# Mutating a nanobody against a molybdopterin synthase sulfur carrier subunit

The target is the sulfur carrier subunit of molybdopterin synthase from Candidatus Marsarchaeota group 1. Its binding site combines a strand surface with neighbouring loops, a short helical stretch and the C-terminal tail.

Target sequence: MKVRVKYFARVKEETSLGEEEFELSSGEKLSELLQRVLQKHPSLKSILLDEKGELKKGYQLFKNGKNSLKDEVLSDGDVVAIIPPVAGG

Starting nanobody: QVQLVESGGGLVQAGGSLRLSCAASGSISNIIMMGWYRQAPGKQRELVATIYLGSYLDYADSVKGRFTISRDNAKNTVYLQMNSLKPEDTAVYYCRHLVDSPPGAREYWGQGTQVTVSS

In silico complex, binder last:
């Protein structure tokens, strides 16, 4: 199945991409997609993950326009956005 | 610099309708999300409706089927059509925009417009 990832702010700058398509196996989840993103773009680890390996405070994963608070299963054609933290003024 | 200004609030009887508007005072590009939030006295601010990436719509369960979010890109205006209003919809309604503004995102809030629904 194919899933599209949207990049913004520092992630967009680091990858030089506004979006990217990934080929996934059936039943893969958001966490597995994030691993594929980090495998392809290793420099994103220090941008996205804290020292415990969890998504840094302020970053959010949205699936099809909805903030994903759980590790949801992905479907063909899903659009996932890595939403950057709100910068001060 | 962008300022958001809400309008269209007021007093309405239960079962009635109101249409809220949110206008930006300047040009906005690279919008990630536009939305409406509300806060009733003594409660936390809650999501009402959003337009995400220009095309994905999300609604709170309590307003699904009654409220419709829409936008006019030519004017950078977002609307909330509120039908079948209930007293529990009474709140201050806030417009929010989230904009891609490297190195992060920039958040804009309006000052709010009061909606009061009488029984």
């Amino acid at each position: 199945m194919k899933v599209r990832v949207k990049y913004f702010a520092r992630v967009k700058e680091e990858t030089s991409l506004g979006e990217e398509e990934f080929e996934l196996s059936s039943g893969e989840k958001l966490s597995e997609l994030l691993q594929r993103v980090l495998q392809k773009h290793p420099s994103l680890k220090s941008i996205l993950l804290d020292e415990k390996g969890e998504l840094k405070k302020g970053y959010q994963l949205f699936k099809n326009g909805k903030n994903s608070l759980k590790d949801e299963v992905l479907s063909d054609g899903d659009v996932v956005a890595i939403i950057p933290p709100v910068a001060g003024g | 610099q962008v300022q958001l200004v809400e309008s269209g609030g007021g007093l309405v009887q239960a079962g009635g309708s109101l249409r809220l508007s949110c206008a930006a005072s300047g040009s906005i590009s690279n919008i990630i999300m536009m939305g409406w939030y509300r806060q009733a006295p003594g409660k936390q601010r809650e999501l009402v409706a959003t337009i995400y990436l220009g095309s994905y719509l999300d609604y709170a369960d309590s307003v699904k089927g009654r409220f419709t979010i829409s936008r006019d890109n030519a004017k950078n205006t977002v609307y909330l059509q509120m039908n079948s209003l209930k007293p529990e919809d009474t709140a201050v309604y806030y417009c929010r925009h989230l904009v891609d503004s490297p190195p992060g995102a920039r958040e804009y809030w309006g000052q709010g417009t009061q909606v009061t629904v009488s029984s």

Residues are numbered sequentially along each chain, without an antibody numbering scheme. Initially, the nanobody's CDR1 rests on target Phe8, CDR2 covers the surface around Phe62 and Gly65, and CDR3 reaches from Ala9 to the tail at Ala87. All structures and outcomes here are computational predictions, and real binding may differ.

Each candidate is made from, and compared with, the current lead, beginning with the starting nanobody. Mutations always refer to the binder.

## 1. A105E

With A105E, predicted binding is weaker. Ala105 makes backbone hydrogen bonds to target Pro85 and Ala87, whereas the glutamate candidate cannot be placed reliably. A carboxylate is probably a poor match for this nonpolar stretch of tail.

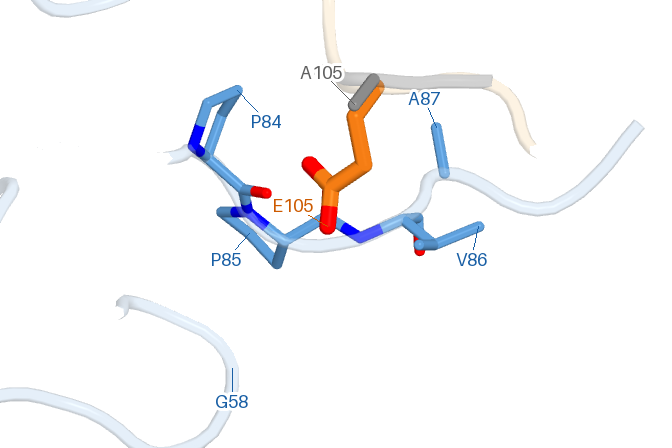
A105E overlaid on the earlier pose near target Pro85, Val86 and Ala87, with the old side chain gray, the new one orange and target residues blue. Here and below, any dashes link polar atoms that lie close in one sampled model; some don't hold up in repeat predictions, and the text doesn't count them.

## 2. D100W

The D100W candidate scores below the current lead. Asp100 lies against target Phe8, hydrogen-bonds to the Ala9 backbone and forms a salt bridge with Lys12. Tryptophan is bulky and cannot pair with that charge, which may explain why no dependable complex emerges.

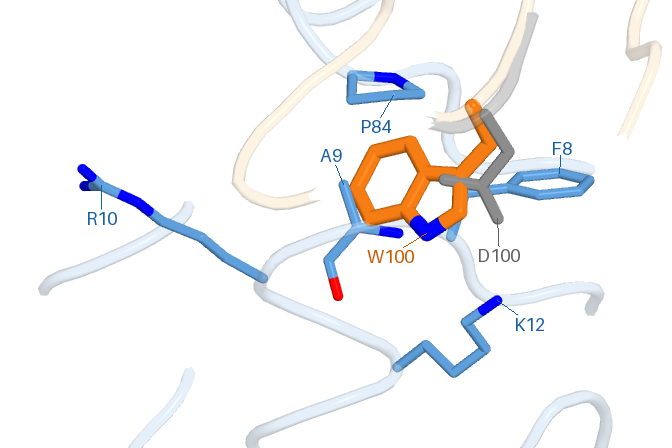
D100W overlaid on the earlier pose beside target Phe8, Ala9 and Lys12.

## 3. Y56L

Y56L leaves predicted binding essentially unchanged and is not retained. Leucine keeps the tyrosine's contacts with target Asn64 and Gly65 but no longer reaches Val79, suggesting that an aromatic ring is not essential here.

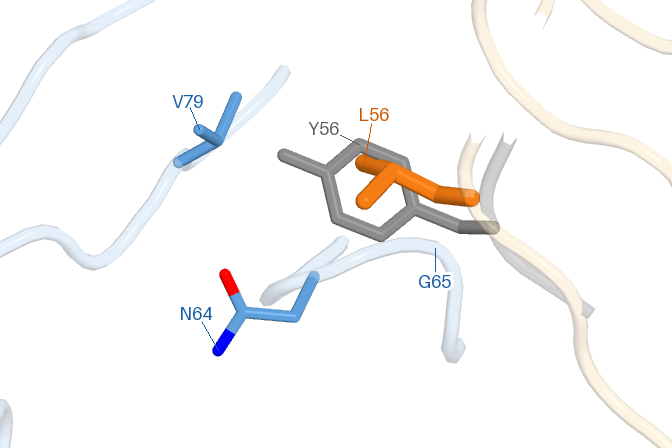
Y56L with target Asn64, Gly65 and Val79.

## 4. I32N and D100W

Combining I32N with D100W gives a candidate predicted to bind worse. Both original residues touch target Phe8, and the new arrangement is uncertain. Since D100W is unfavorable alone, the effect of the polar asparagine cannot be separated.

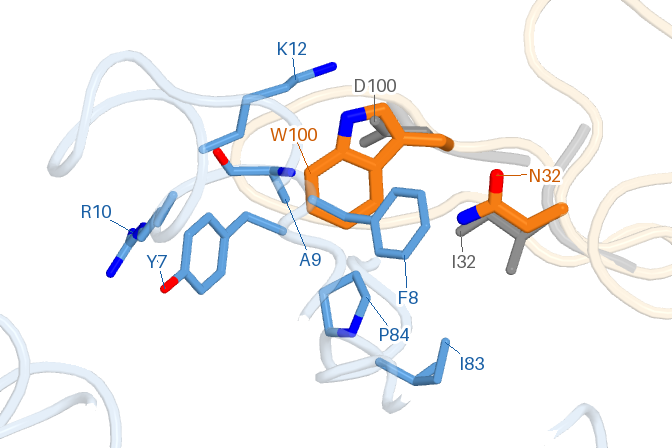
I32N and D100W overlaid on the earlier pose near target Phe8, Ala9 and Lys12.

## 5. G104K

G104K scores about level with the current lead, which stays in place. Gly104 only grazes target Ala9, Pro84 and Pro85. Lysine reaches Ala87, and binder Leu98 gains contact with Val86. There appears to be room for a long side chain, although this one brings no clear benefit.

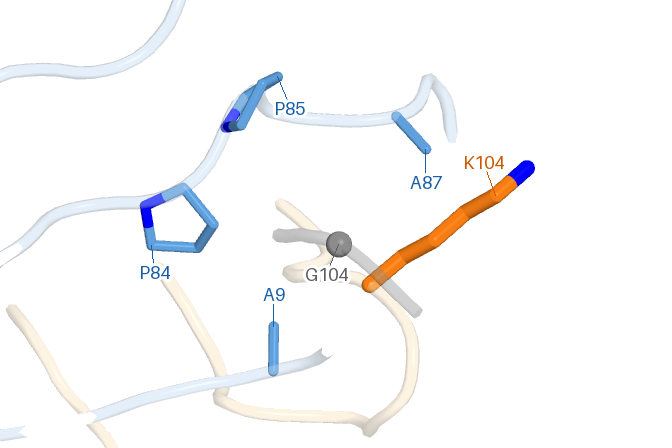
G104K with target Ala9, Pro84, Pro85 and Ala87.

## 6. Y56F and D58N

Predicted binding is stronger with Y56F and D58N, and this candidate becomes the current lead. Phe56 keeps target Asn64 and Val79 but loses Gly65. Asp58 rested against Lys66, whereas Asn58 hydrogen-bonds to the Gly65 backbone. An amide can donate a hydrogen bond where a carboxylate cannot, which may suit this loop, but neither mutation is tested alone.

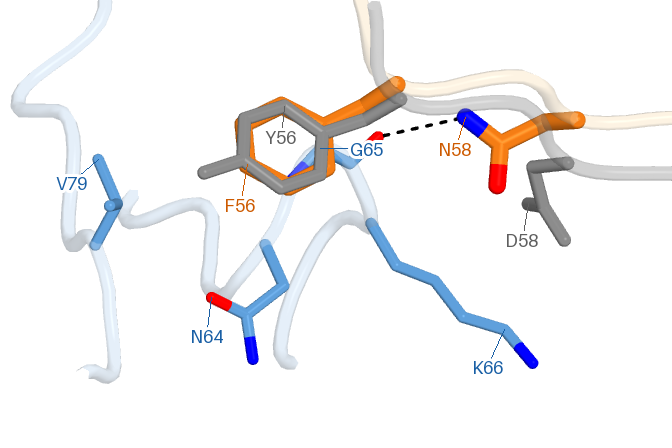
Y56F and D58N with target Asn64, Gly65, Lys66 and Val79.

## 7. P102W and A105F

The pair P102W and A105F scores far below the current lead. Pro102 sat against target Ala9 and Glu13 while Ala105 paired with the tail backbone, and the candidate has no trustworthy pose. The rigid rings may crowd the site, or losing proline may alter CDR3.

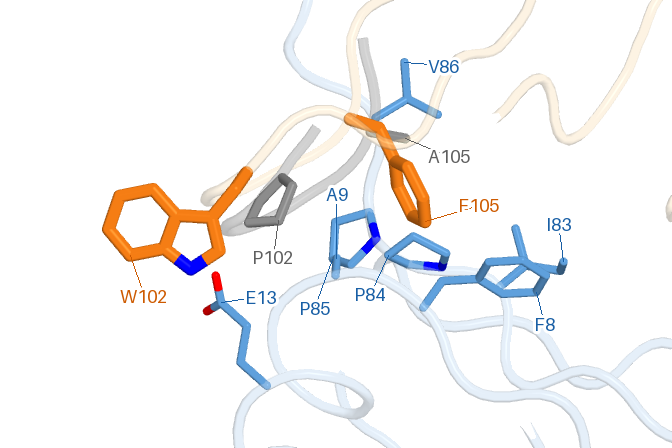
P102W and A105F overlaid on the earlier pose near target Ala9, Glu13, Pro85 and Val86.

## 8. P103Y

P103Y is predicted to bind better and is carried forward. Pro103 only brushes target Ala9 and Arg10, the tyrosine makes no lasting contact, and binder Pro102 loses its contact with Ala9. These contacts do not explain the gain, though removing a proline might relax the loop.

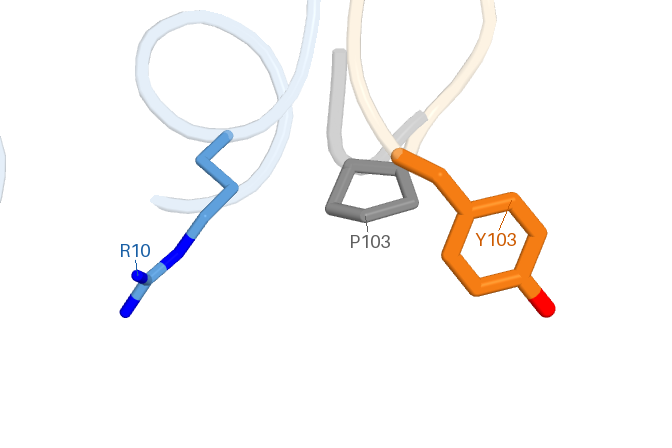
P103Y beside target Arg10.

## 9. M34V and F56G

Together, M34V and F56G weaken predicted binding. Position 34 has no persistent target contact with either side chain. Phe56, which in the current lead touches target Asn64, Gly65 and Val79, loses all three as glycine. Binder Met33 gains Phe62 and Tyr52 gains Ala81, apparently without compensating. The lost packing is a plausible cause, but M34V could also disturb the nanobody's fold.

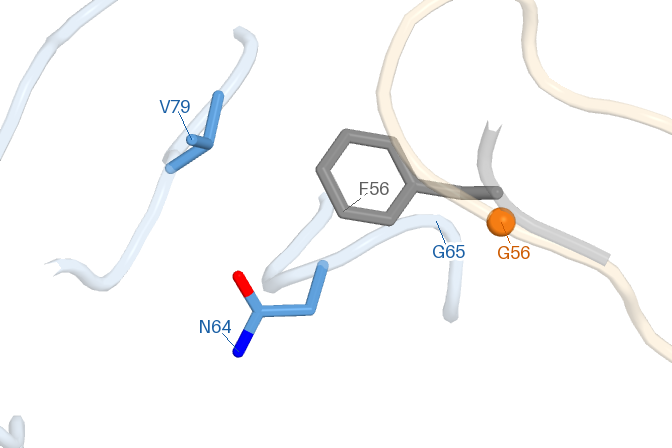
F56G with target Asn64, Gly65 and Val79.

## 10. I32L and L53V

With I32L and L53V, predicted binding is much weaker. Ile32 contacted target Phe8 and Pro84, Leu53 also met Phe8, and the candidate's placement is unreliable. Both replacements remain hydrophobic, so side-chain shape may matter at one or both positions.

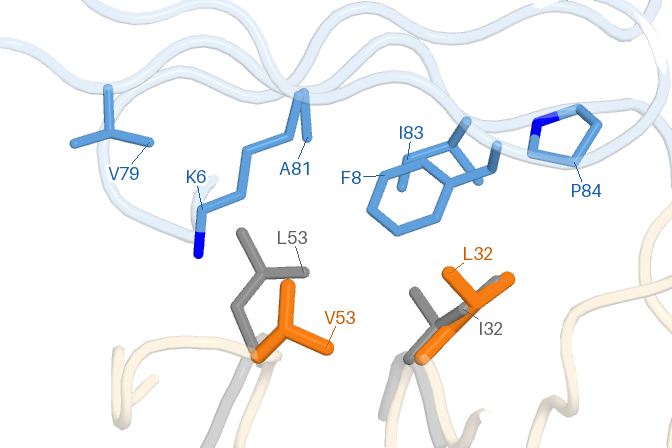
I32L and L53V with target Lys6, Phe8 and Pro84.

## 11. S101G

S101G makes little difference to predicted binding and is set aside. Serine and glycine alike only skim target Ala9. Binder Pro102 gains a backbone hydrogen bond with Arg10, to no evident advantage.

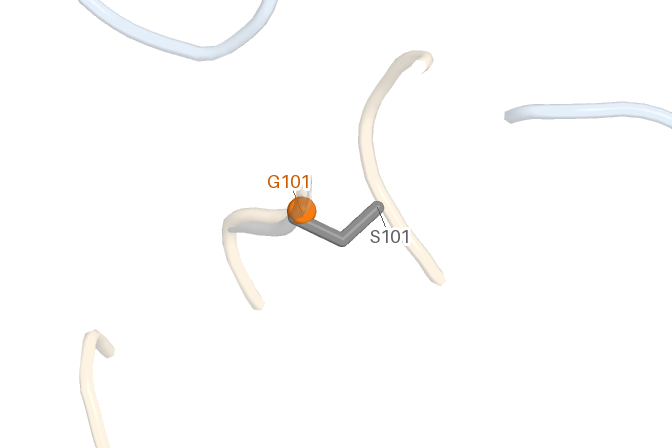
S101G, with no target residue close enough to be drawn.

## 12. Y52F

The Y52F candidate scores above the current lead and replaces it. Tyr52 lay against target Phe62 and Gly65. Phenylalanine keeps both and adds Ala81 and Ile83, while binder Leu53 regains Lys6. Without its hydroxyl, the ring probably settles more easily onto this hydrophobic surface.

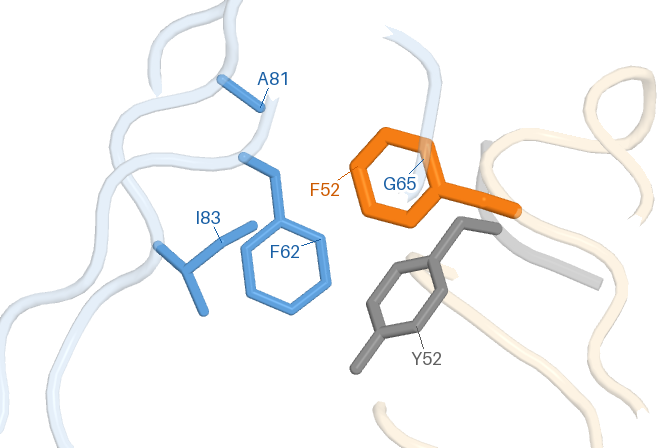
Y52F with target Phe62, Gly65, Ala81 and Ile83.

## 13. G104W and A105M

G104W and A105M strengthen predicted binding, and both are kept. Where glycine made only glancing contact, Trp104 lies against target Pro85 and Ala87. Met105 preserves alanine's backbone hydrogen bonds and Val86 contact, and adds packing with Phe8, Pro84 and Pro85. Elsewhere, binder Asn58 hydrogen-bonds to the Asn64 backbone, Tyr103 gains packing and a backbone hydrogen bond with Arg10, and Pro102 loses Glu13.

Flexible, nonpolar methionine may fit where glutamate and perhaps phenylalanine do not, although the credit cannot be divided between the two mutations.

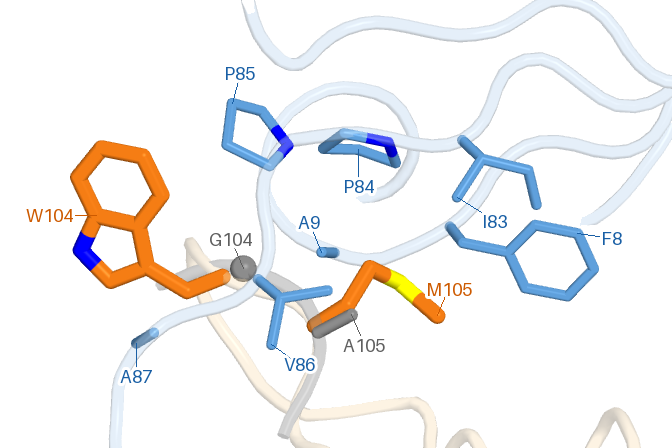
G104W and A105M with target Phe8, Pro84, Pro85, Val86 and Ala87.

## 14. I32H and M33W

A candidate carrying I32H and M33W is predicted to bind far worse. His32 still touches target Phe8, and Trp33 extends methionine's Phe62 contact to Gly65 and Ile83. However, binder Phe52 loses Phe62 and Ile83, and Trp104 loses Pro85. The tryptophan seems to compete with Phe52 for the same surface, though the more polar histidine may also contribute.

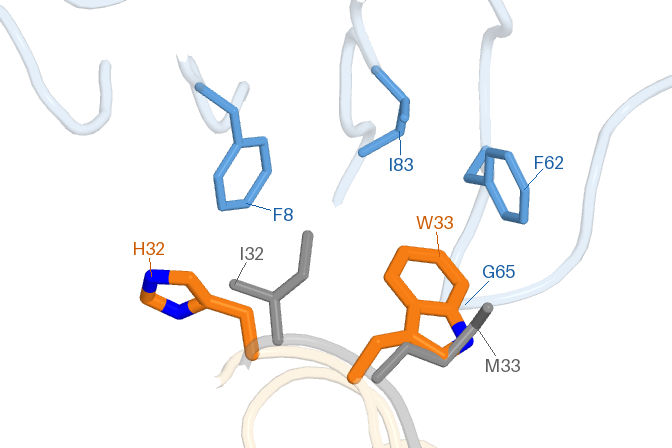
I32H and M33W with target Phe8, Phe62, Gly65 and Ile83.

## 15. L98S

L98S scores below the current lead. Leucine's light touch on target Ile83 and Val86 disappears with serine, and binder Met105 loses Phe8. Leu98 may therefore support neighbouring side chains despite having little direct contact.

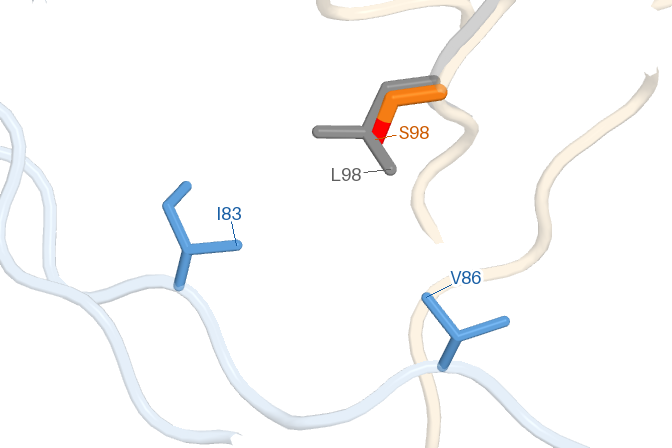
L98S with target Ile83 and Val86.

## 16. L53G

Predicted binding holds roughly steady with L53G, which is not adopted. Glycine gives up leucine's contacts with target Lys6 and Phe8, but binder Phe52 now reaches Phe8, perhaps compensating. This tolerance points toward I32L as the cause of the drop in candidate 10, although valine is a different replacement and the background has since changed.

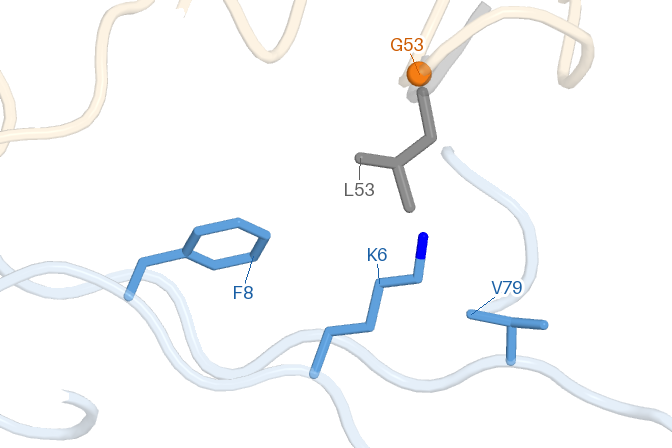
L53G with target Lys6, Phe8 and Val79.

## The resulting design and the target's preferences

Candidate 13 is the best overall, carrying Y52F, Y56F, D58N, P103Y, G104W and A105M. It scores far above the starting nanobody, and its interface is predicted with confidence.

Final sequence: QVQLVESGGGLVQAGGSLRLSCAASGSISNIIMMGWYRQAPGKQRELVATIFLGSFLNYADSVKGRFTISRDNAKNTVYLQMNSLKPEDTAVYYCRHLVDSPYWMREYWGQGTQVTVSS

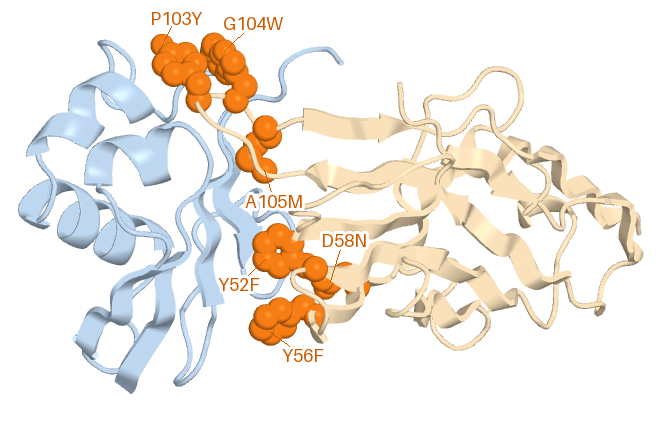
The final complex, with the target pale blue, the binder pale orange and side chains that differ from the start as orange spheres.

On the strand surface formed by target Phe62, Ala81 and Ile83, the predictions favor a nonpolar ring at binder position 52, with Met33 alongside. Beside the Asn64–Lys66 loop, they favor Phe56 paired with an amide at 58 that bonds to the backbone. Around target Phe8, they favor retaining Ile32, present in every lead, and Asp100, whose carboxylate pairs with Lys12.

Along the tail, from target Pro84 to Ala87, the preferred arrangement is Trp104 with Met105, which adds hydrophobic packing while preserving backbone pairing, probably supported by Leu98. Tyrosine is preferred to proline at binder position 103, whereas positions 53 and 101 tolerate glycine.

The predictions disfavor glutamate at 105, tryptophan at 100 and serine at 98. Evidence from paired mutations also cautions against replacing Ile32, removing the side chain at 56, or adding bulky rings at 33, 102 and 105.